# Interface substitutions in a minibinder against a LuxR-family response regulator

The starting design is a 69-residue helical minibinder, modelled with its first and third helices against a LuxR-family response regulator from Pseudomonadota. All structures and binding effects described here are computed, and would need experiments to confirm them.

Target sequence: MSNAAPTLLVVDDHPMALSGTTAFLAEVMPDVAVHAAGSAREALASLQQGLRPDIVLLDIWLNDGTGFDAMQTFKTVIPGARFIFMSAEATPEIVGRARALSACGFVGKHLDANAFTAAVRKVLAGDTAFPTDEALNGRAQSFGPAHGIPVTPAELGLTPRQGSVLALVLEGLPNKVIARRLGLTENTVKEHVSAILQRLGVRTRMQVMSRMERFRLRQ

Starting binder sequence: SKERKEEATKHFYLFQFLSFIEEFGLSEKEKEEVLKKIKKIEGLSAPEFRKGLLKMIEEIKEEQKEKNQ

Here is the predicted structure of the unmutated complex.
């Protein structure tokens, strides 16, 4: 069975969760070779060194970027791999984002262990594994303090500097304070705010806050 | 074995739970109380252990809402 063993890569920057998930999968799926990465950067390095997983089990909330962004990067190296996202949050919005990016599955981090294993097996067999519409609609499915759909500045079409400005706008800070914190002039901040308004398709600062209400900005 | 699978399952649930509650920024006293509650349920079957952990998540969420008045 050695040459035919499927390979699974788990990517999670929470050390205990990573350890628990990999040890669990190794125990209940002994026919699968399980690899671990503690960050998107570590995972990418392993892929660049030749690791070719059949499935990537990928946490949405990563310190060095979103799992959505990481998947797009990983696909440039392993276009044939199948992706399953993991999240403590399972809202229609987040699951819809995973589907739109052509992920093969989505699992809650607190899901029953049998259901978790079944989802991985389903994707290994070439099918998809997503929560049903009824499961999503029947409950407000956030188990964490961080709700919202994770998004990076790049995913919004923003420069890193504009992302920094947006983060402070979302905190409710006036342009003068933003300028002081970022070492910019007020005029430069106004230019960045204008670009942010244009990119988000809104006309006012208050509309930015409303538009971003369902998102969680990450660096 | 069946025992090893159950232990691996309970550790899986526990480690996901512990990673999750770190995001709430609990005080050291609050962390000690959570650990005491975990010890009270650690002898349960894996399904019942999971239910206990999920109940604790809901309790923590409710307590954090009260603090954020």
């Amino acid at each position: 069975m050695s040459n035919a063993a499927p390979t699974l890569l788990v990517v999670d920057d929470h050390p205990m969760a990573l350890s628990g998930t990999t040890a669990f999968l190794a125990e209940v799926m002994p026919d699968v070779a399980v690899h671990a990465a503690g960050s998107a950067r570590e995972a990418l390095a392993s892929l660049q060194q030749g690791l070719r997983p059949d499935i990537v089990l990928l946490d949405i909330w990563l310190n060095d970027g979103t799992g959505f962004d990481a998947m797009q990067t990983f696909k440039t190296v392993i276009p044939g791999a199948r992706f399953i996202f993991m999240s403590a949050e399972a809202t229609p919005e987040i699951v819809g984002r995973a589907r739109a990016l052509s992920a093969c599955g989505f699992v809650g981090k607190h899901l029953d262990a049998n259901a978790f294993t079944a989802a991985v097996r389903k994707v290994l067999a070439g099918d998809t594994a997503f929560p049903t519409d009824e499961a999503l609609n029947g409950r407000a499915q956030s188990f964490g303090p961080a709700h919202g759909i994770p998004v990076t500045p790049a995913e919004l079409g923003l420069t890193p500097r504009q992302g920094s400005v947006l983060a402070l706008v979302l905190e409710g800070l006036p342009n003068k304070v933003i300028a002081r914190r970022l070492g910019l002039t007020e005029n430069t901040v106004k230019e960045h705010v204008s670009a942010i308004l244009q990119r988000l398709g809104v006309r006012t600062r208050m509309q930015v806050m409303s538009r971003m209400e369902r998102f969680r900005l990450r660096q | 074995s069946k025992e090893r699978k159950e232990e691996a399952t309970k550790h899986f649930y526990l480690f996901q739970f512990l990673s999750f509650i770190e995001e709430f920024g609990l005080s050291e006293k609050e962390k000690e109380e959570v650990l005491k509650k975990i010890k009270k349920i650690e002898g349960l079957s894996a399904p019942e252990f999971r239910k206990g952990l999920l109940k604790m998540i809901e309790e923590i969420k409710e307590e954090q809402k009260e603090k954020n008045q």

Helix 1 supplies most of the interface. Near its start, binder Arg4 forms a salt bridge with target Glu27, and binder Phe12 sits in a largely hydrophobic patch made of target Thr21, Phe24, Ala113 and Phe116. Binder Tyr13 lies against target Asp112 and Ala113, while binder Phe20 reaches the target loops carrying Ala88, His110 and Pro145. From helix 3, binder Arg50 and Lys61 hydrogen-bond to the backbone of target His110 and Ser142, respectively.

Each mutant is made from, and compared with, the best design so far, called the baseline. Substitutions always refer to the binder.

## The aromatic residues of helix 1

The first mutant combines F17N and F20M. Binder Phe17 only grazes target His110, whereas Phe20 rests against target Ala88, His110 and Pro145. This variant is likely to bind far less avidly than the baseline, and is set aside. It yields no reliable bound model, so its contacts are unknown. Asparagine is polar and a poor helix former, and may unsettle helix 1, but this mutant alone cannot separate the two substitutions.

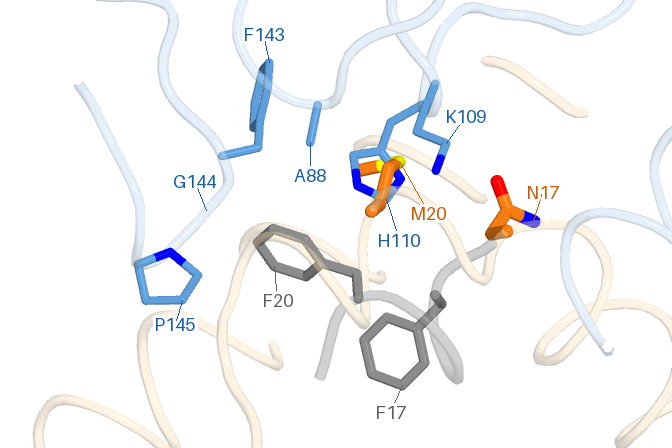
F17N and F20M are laid onto the baseline pose near target Ala88, His110 and Pro145, with old side chains in gray, new ones in orange and target residues in blue. Dashes in these pictures mark polar contacts in a single prediction; the text goes by what most predictions agree on, which may be fewer bonds.

F12L puts leucine in place of the ring that contacts target Thr21, Phe24, Ala113 and Phe116. The prediction for F12L is that binding is down, so Phe12 stays. Leucine still meets target Thr21 and Phe24 but no longer reaches Ala113 or Phe116. Other contacts shift, and binder Ser19 loses its hydrogen bond to the backbone of target Ala17. The smaller side chain probably cannot span a patch that the flat aromatic ring covers.

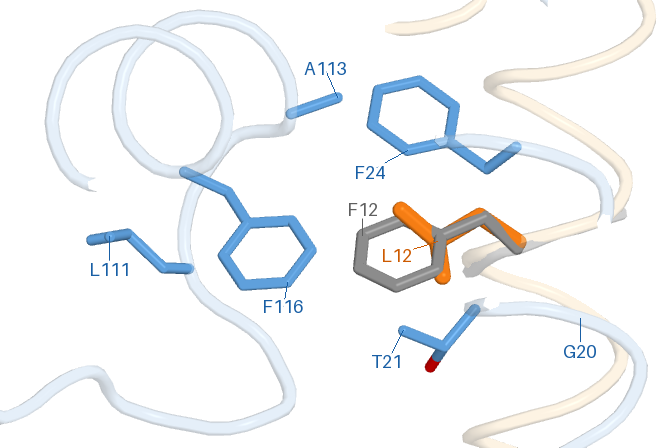
F12L is shown with target Thr21, Phe24, Ala113 and Phe116.

K5V and Y13T are tested together. Binder Lys5 lies at the fringe of target Glu27 and Val28, while Tyr13 lies against target Asp112 and Ala113 and hydrogen-bonds to both, through the backbone in the case of Ala113. When introduced into this binder, the pair is predicted to impair binding severely, and it is not kept. No dependable pose emerges. Loss of the tyrosine contacts is a plausible cause, although valine and threonine are both β-branched and either could weaken the helix.

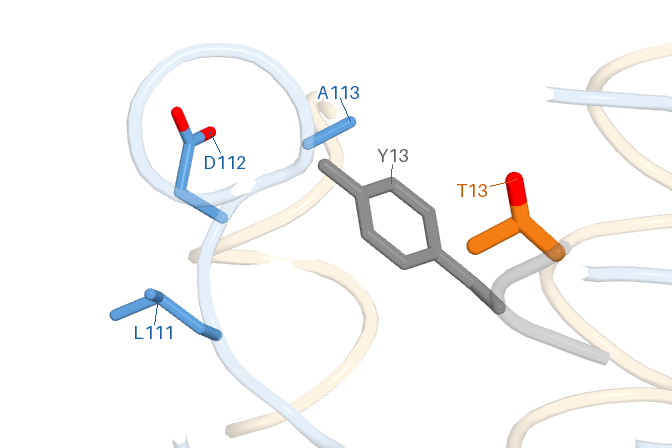
Y13T is superimposed on the baseline pose beside target Leu111, Asp112 and Ala113.

## Along helix 1, from position 4 to position 24

The next mutant carries A8L and F15G. Binder Ala8 touches target Glu27, and Phe15 covers Met16 and Gly20 of the same target helix. These substitutions are expected to leave the binder better able to bind, and both enter the baseline. Leu8 reaches target Ala23 as well as Glu27, while Gly15 only skims target Met16 and Ala17. Binder Lys5, Thr9 and Phe12 gain contacts with target Val28, Phe24 and Gly20, respectively, although some contact with target His110 and the hydrogen bond to Ala17 are lost. Adding bulk at one position and removing it at the other may let the helices settle together differently, but neither substitution can be credited alone.

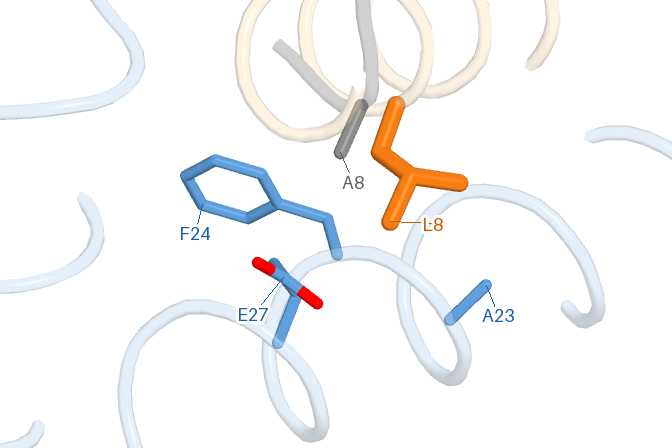
A8L is shown with target Ala23, Phe24 and Glu27.

F24Y adds a hydroxyl to the binder's own Phe24, which leans on target Gly144 and Pro145. The variant is predicted to bind about as well as the baseline, which is unchanged. Tyrosine keeps the same partners, while binder Phe20 loses touch with target Ala88. The ring appears to supply the contact with this loop, and the hydroxyl makes no hydrogen bond to the target.

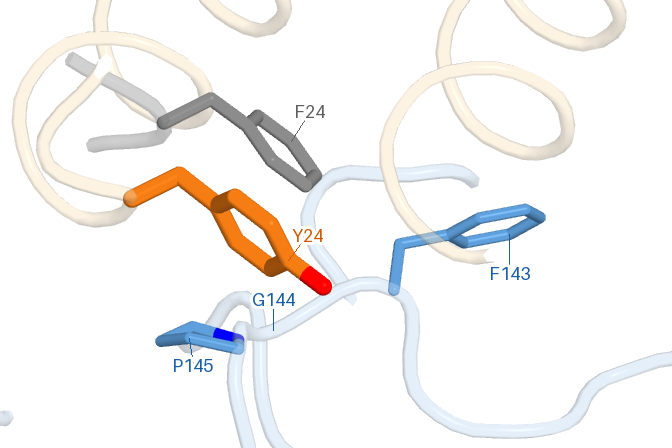
F24Y is shown with target Phe143, Gly144 and Pro145.

L8Q is paired with E22K. Binder Leu8 contacts target Ala23 and Glu27, and Glu22 just brushes target His14. The computed call is that binding is down, and neither substitution is retained. Gln8 keeps target Glu27 but loses Ala23, while Lys22 makes only marginal contact with target His14 and Asn63. Binder Lys61 also loses its hydrogen bond to target Ser142. A nonpolar side chain may suit the methyl group of target Ala23 better than an amide does, though the charge reversal could also contribute.

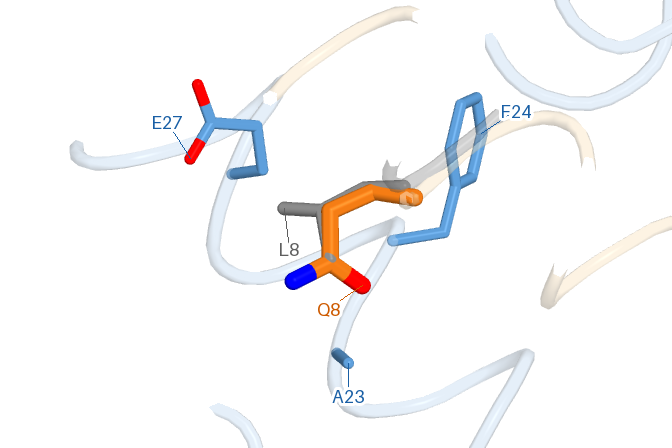
L8Q is shown with target Ala23, Phe24 and Glu27.

G15S places a small polar side chain where glycine barely meets target Met16 and Ala17. In the model, this substitution greatly impairs binding, so Gly15 remains. Ser15 contacts target Met16 and hydrogen-bonds to its backbone, but binder Leu8, Thr9 and Lys61 lose their contacts with target Ala23, Phe24 and Phe143, respectively. Size alone is an incomplete explanation, since the starting design accommodates phenylalanine here. In the arrangement adopted with Leu8, a hydroxyl may be costly to bury and may nudge the helix away from its other partners.

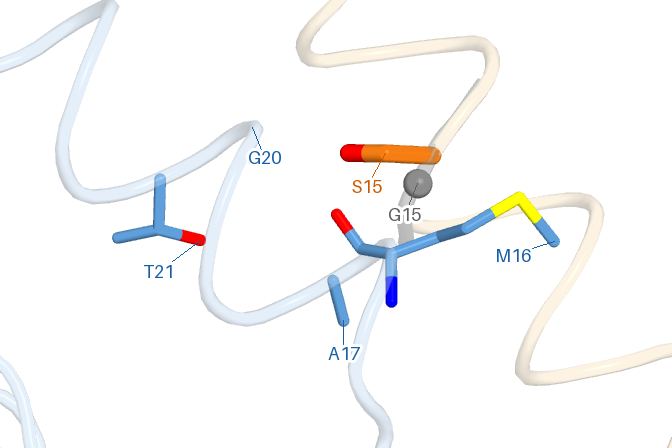
G15S is shown with target Met16, Ala17, Gly20 and Thr21.

R4Q and F12R change the arginine that pairs with target Glu27 and the ring that now touches target Gly20, Thr21, Phe24, Ala113 and Phe116. The modelled binder is left far less able to bind, and the baseline stands. The mutant cannot be placed on the target with confidence. A charged side chain in the hydrophobic patch is probably unfavorable, but its effect cannot be separated from removal of the salt bridge.

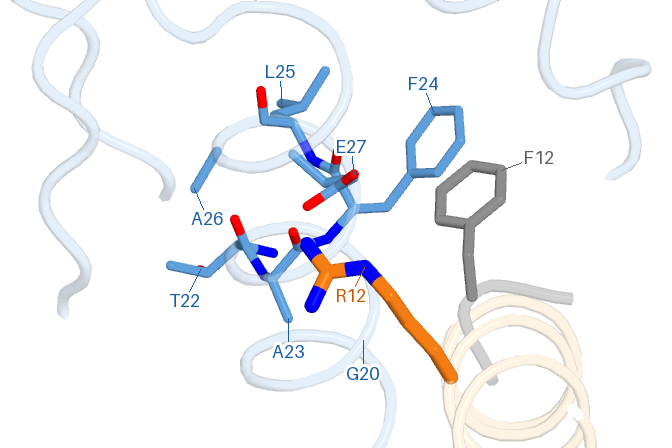
F12R is overlaid on the baseline pose near target Gly20, Ala23, Phe24 and Glu27.

## Around target Lys109 and His110

F20M is now made alone, at a point where binder Phe20 contacts target Ala88, Phe143 and Gly144. The variant is predicted to bind more avidly than the baseline, and replaces it. Met20 keeps target Ala88 and exchanges the other contacts for Lys109. Binder Leu54 regains target His110, while binder Gln16 loses its hydrogen bond to target Thr21. Flexible methionine may fit between the alanine and the aliphatic stem of the lysine better than a rigid ring does. This points to F17N as the liability in the first mutant, although the background has since changed.

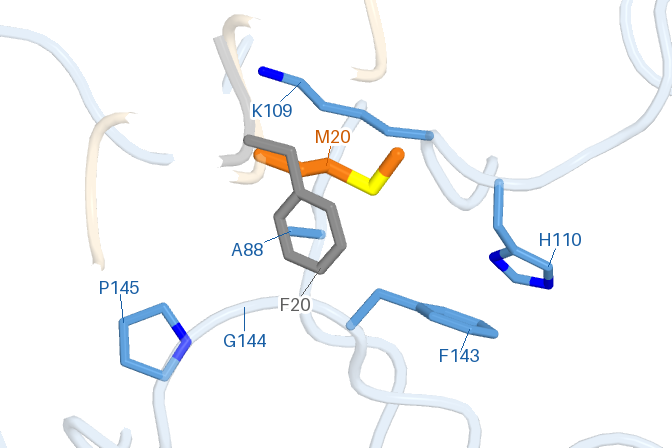
F20M is shown with target Ala88, Lys109, Phe143 and Gly144.

S1D and R50L affect separate parts of the binder. Ser1 is only just in reach of target Glu27, whereas Arg50 lies against target Asp112 and hydrogen-bonds to the backbone of target His110. Predicted binding is flat, and the pair is not adopted. Asp1 stays peripheral, and Leu50 keeps the contact with target Asp112 without the hydrogen bond. Binder Leu8 and Phe12 also lose target Ala23 and Ala113, respectively. The contacts do not explain why these losses carry no evident cost.

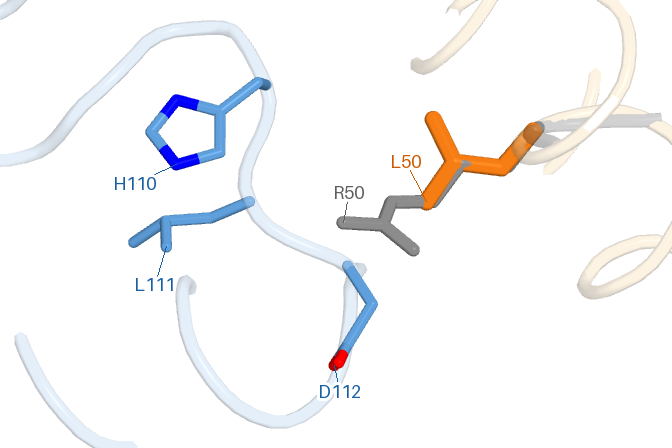
R50L is shown with target His110, Leu111 and Asp112.

Q16K puts a positive charge on a binder position that contacts target Lys109. In this binder, it has essentially no computed effect on binding, so Gln16 stays. Lys16 keeps that contact, reaches target Phe116 and hydrogen-bonds to target Thr21. These gains may be offset by the cost of partly burying a charge beside another lysine.

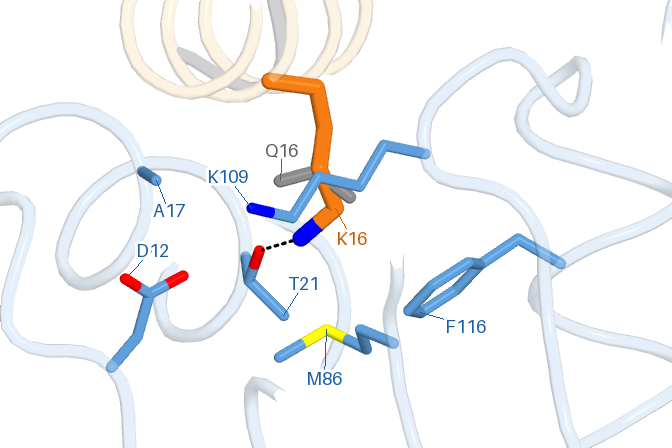
Q16K is shown with target Asp12, Thr21, Lys109 and Phe116.

## The C-terminal half of helix 1

L18F enlarges the binder side chain that rests on target Met16. It is expected to leave the binder about as able to bind as before, and is not carried forward. Phe18 has the same partner, and binder Leu14, Met20 and Glu58 gain contacts with target Met16, His110 and Phe143, respectively. Either hydrophobic residue seems sufficient to cover the target methionine.

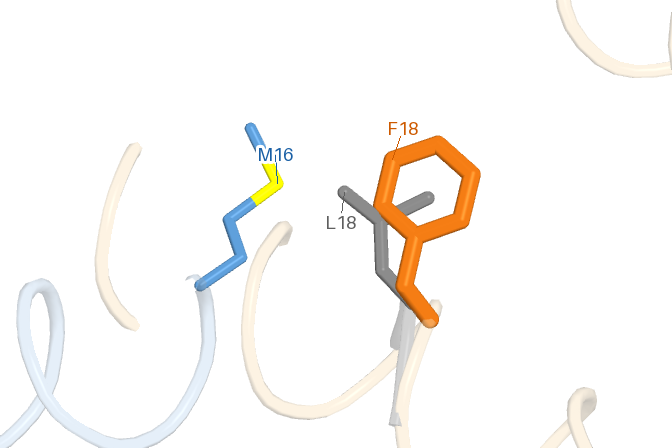
L18F is shown with target Met16.

Q16V and M20Y alter neighboring turns of the helix, where both residues touch target Lys109 and Met20 also touches target Ala88. The variant is predicted to bind less avidly than the baseline, and is dropped. Val16 still meets target Lys109. Tyr20 keeps target Ala88 but leaves Lys109 for Phe143 and Gly144, hydrogen-bonding to their backbone, and binder Leu54 loses target His110. This resembles the arrangement just before F20M and suggests that a ring fits less well than methionine, though valine's lower helix propensity may share responsibility.

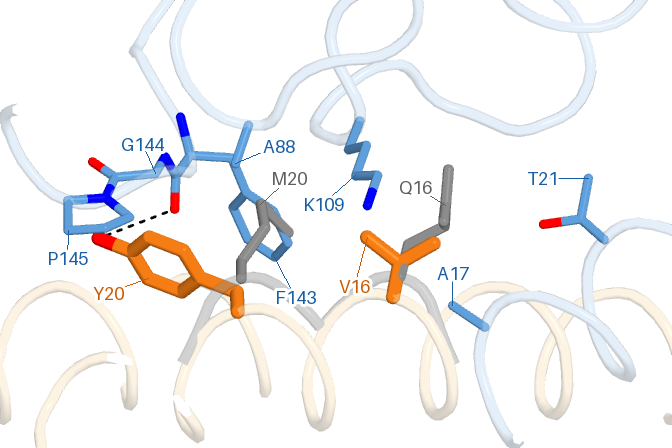
Q16V and M20Y are shown with target Ala88, Lys109, Phe143 and Gly144.

R4H is combined with E23Y. Binder Arg4 makes the salt bridge to target Glu27, and Glu23 lies against target Pro145. The calculated result is flat, leaving the baseline as it is. His4 retains only a glancing contact with target Glu27, while Tyr23 spans target Trp61 and Pro145, and binder Met20 gains target His110. The aromatic contact may compensate for the lost salt bridge, or both changes may matter little.

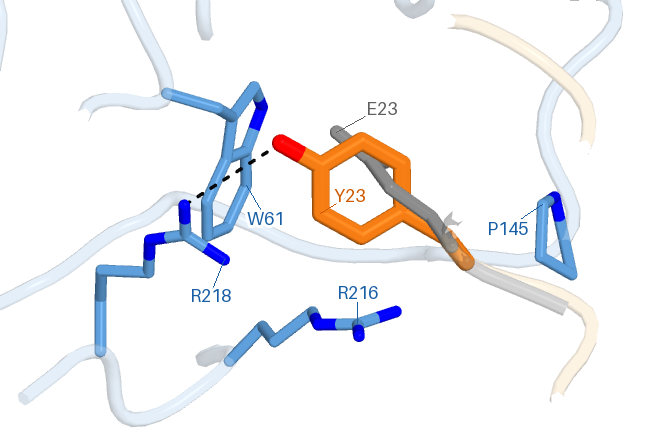
E23Y is shown with target Trp61 and Pro145.

Q16N shortens the binder amide that lies against target Lys109. When introduced here, it is predicted to have little or no effect on binding, and Gln16 is kept. Asn16 preserves the contact and adds a hydrogen bond to the backbone of target Lys109. As with Q16K, the new bond may do little more than replace one made with water.

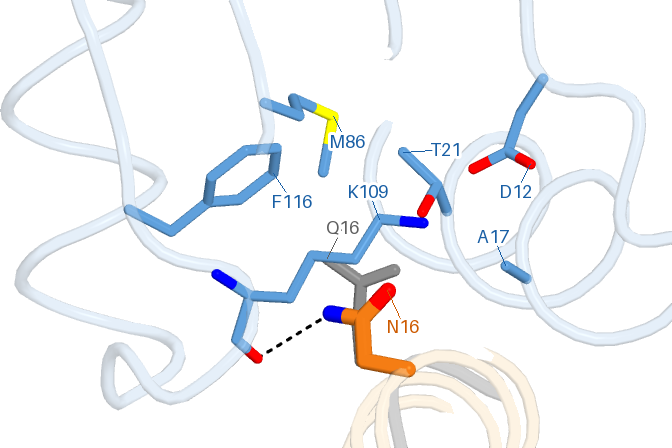
Q16N is shown with target Thr21, Lys109 and Phe116.

## The interface as a whole

The best design carries A8L, F15G and F20M. It is predicted to bind far better than the starting design, and its interface is modelled with confidence.

Final binder sequence: SKERKEELTKHFYLGQFLSMIEEFGLSEKEKEEVLKKIKKIEGLSAPEFRKGLLKMIEEIKEEQKEKNQ

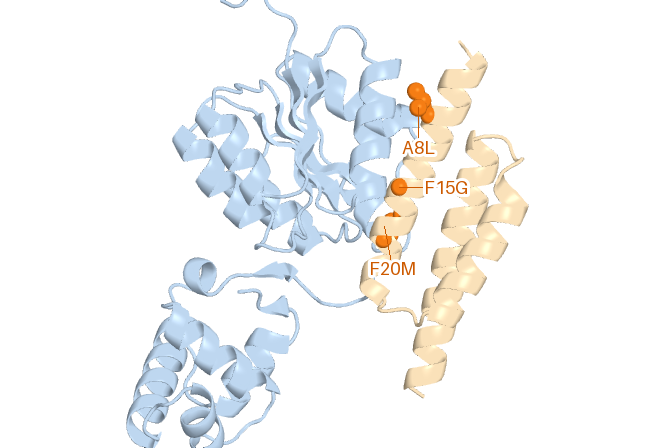
The final complex is shown with the target in pale blue, the binder in pale orange and the side chains that differ from the start as orange spheres.

The predictions favor a binder helix that presents Phe12 to the hydrophobic patch around target Phe24 and Phe116, and flexible, nonpolar Met20 to target Ala88 and Lys109. They also favor leucine at position 8, beside target Ala23, together with glycine at position 15. Binder Tyr13 appears worth keeping against target Asp112 and Ala113, although it is tested only in a double mutant.

Other binder positions are more permissive. Glutamine, lysine and asparagine fare alike at 16, as do leucine and phenylalanine at 18, and phenylalanine and tyrosine at 24. Arg4 and Arg50 can each be replaced without predicted loss in at least one combination.

The predictions disfavor shrinking Phe12 to leucine and putting serine in place of Gly15. With less certainty, because the substitutions come in pairs, they also disfavor a charge at 12, glutamine at 8, asparagine at 17 and tyrosine at 20. On this surface, they reward well-fitted nonpolar side chains more than added hydrogen bonds.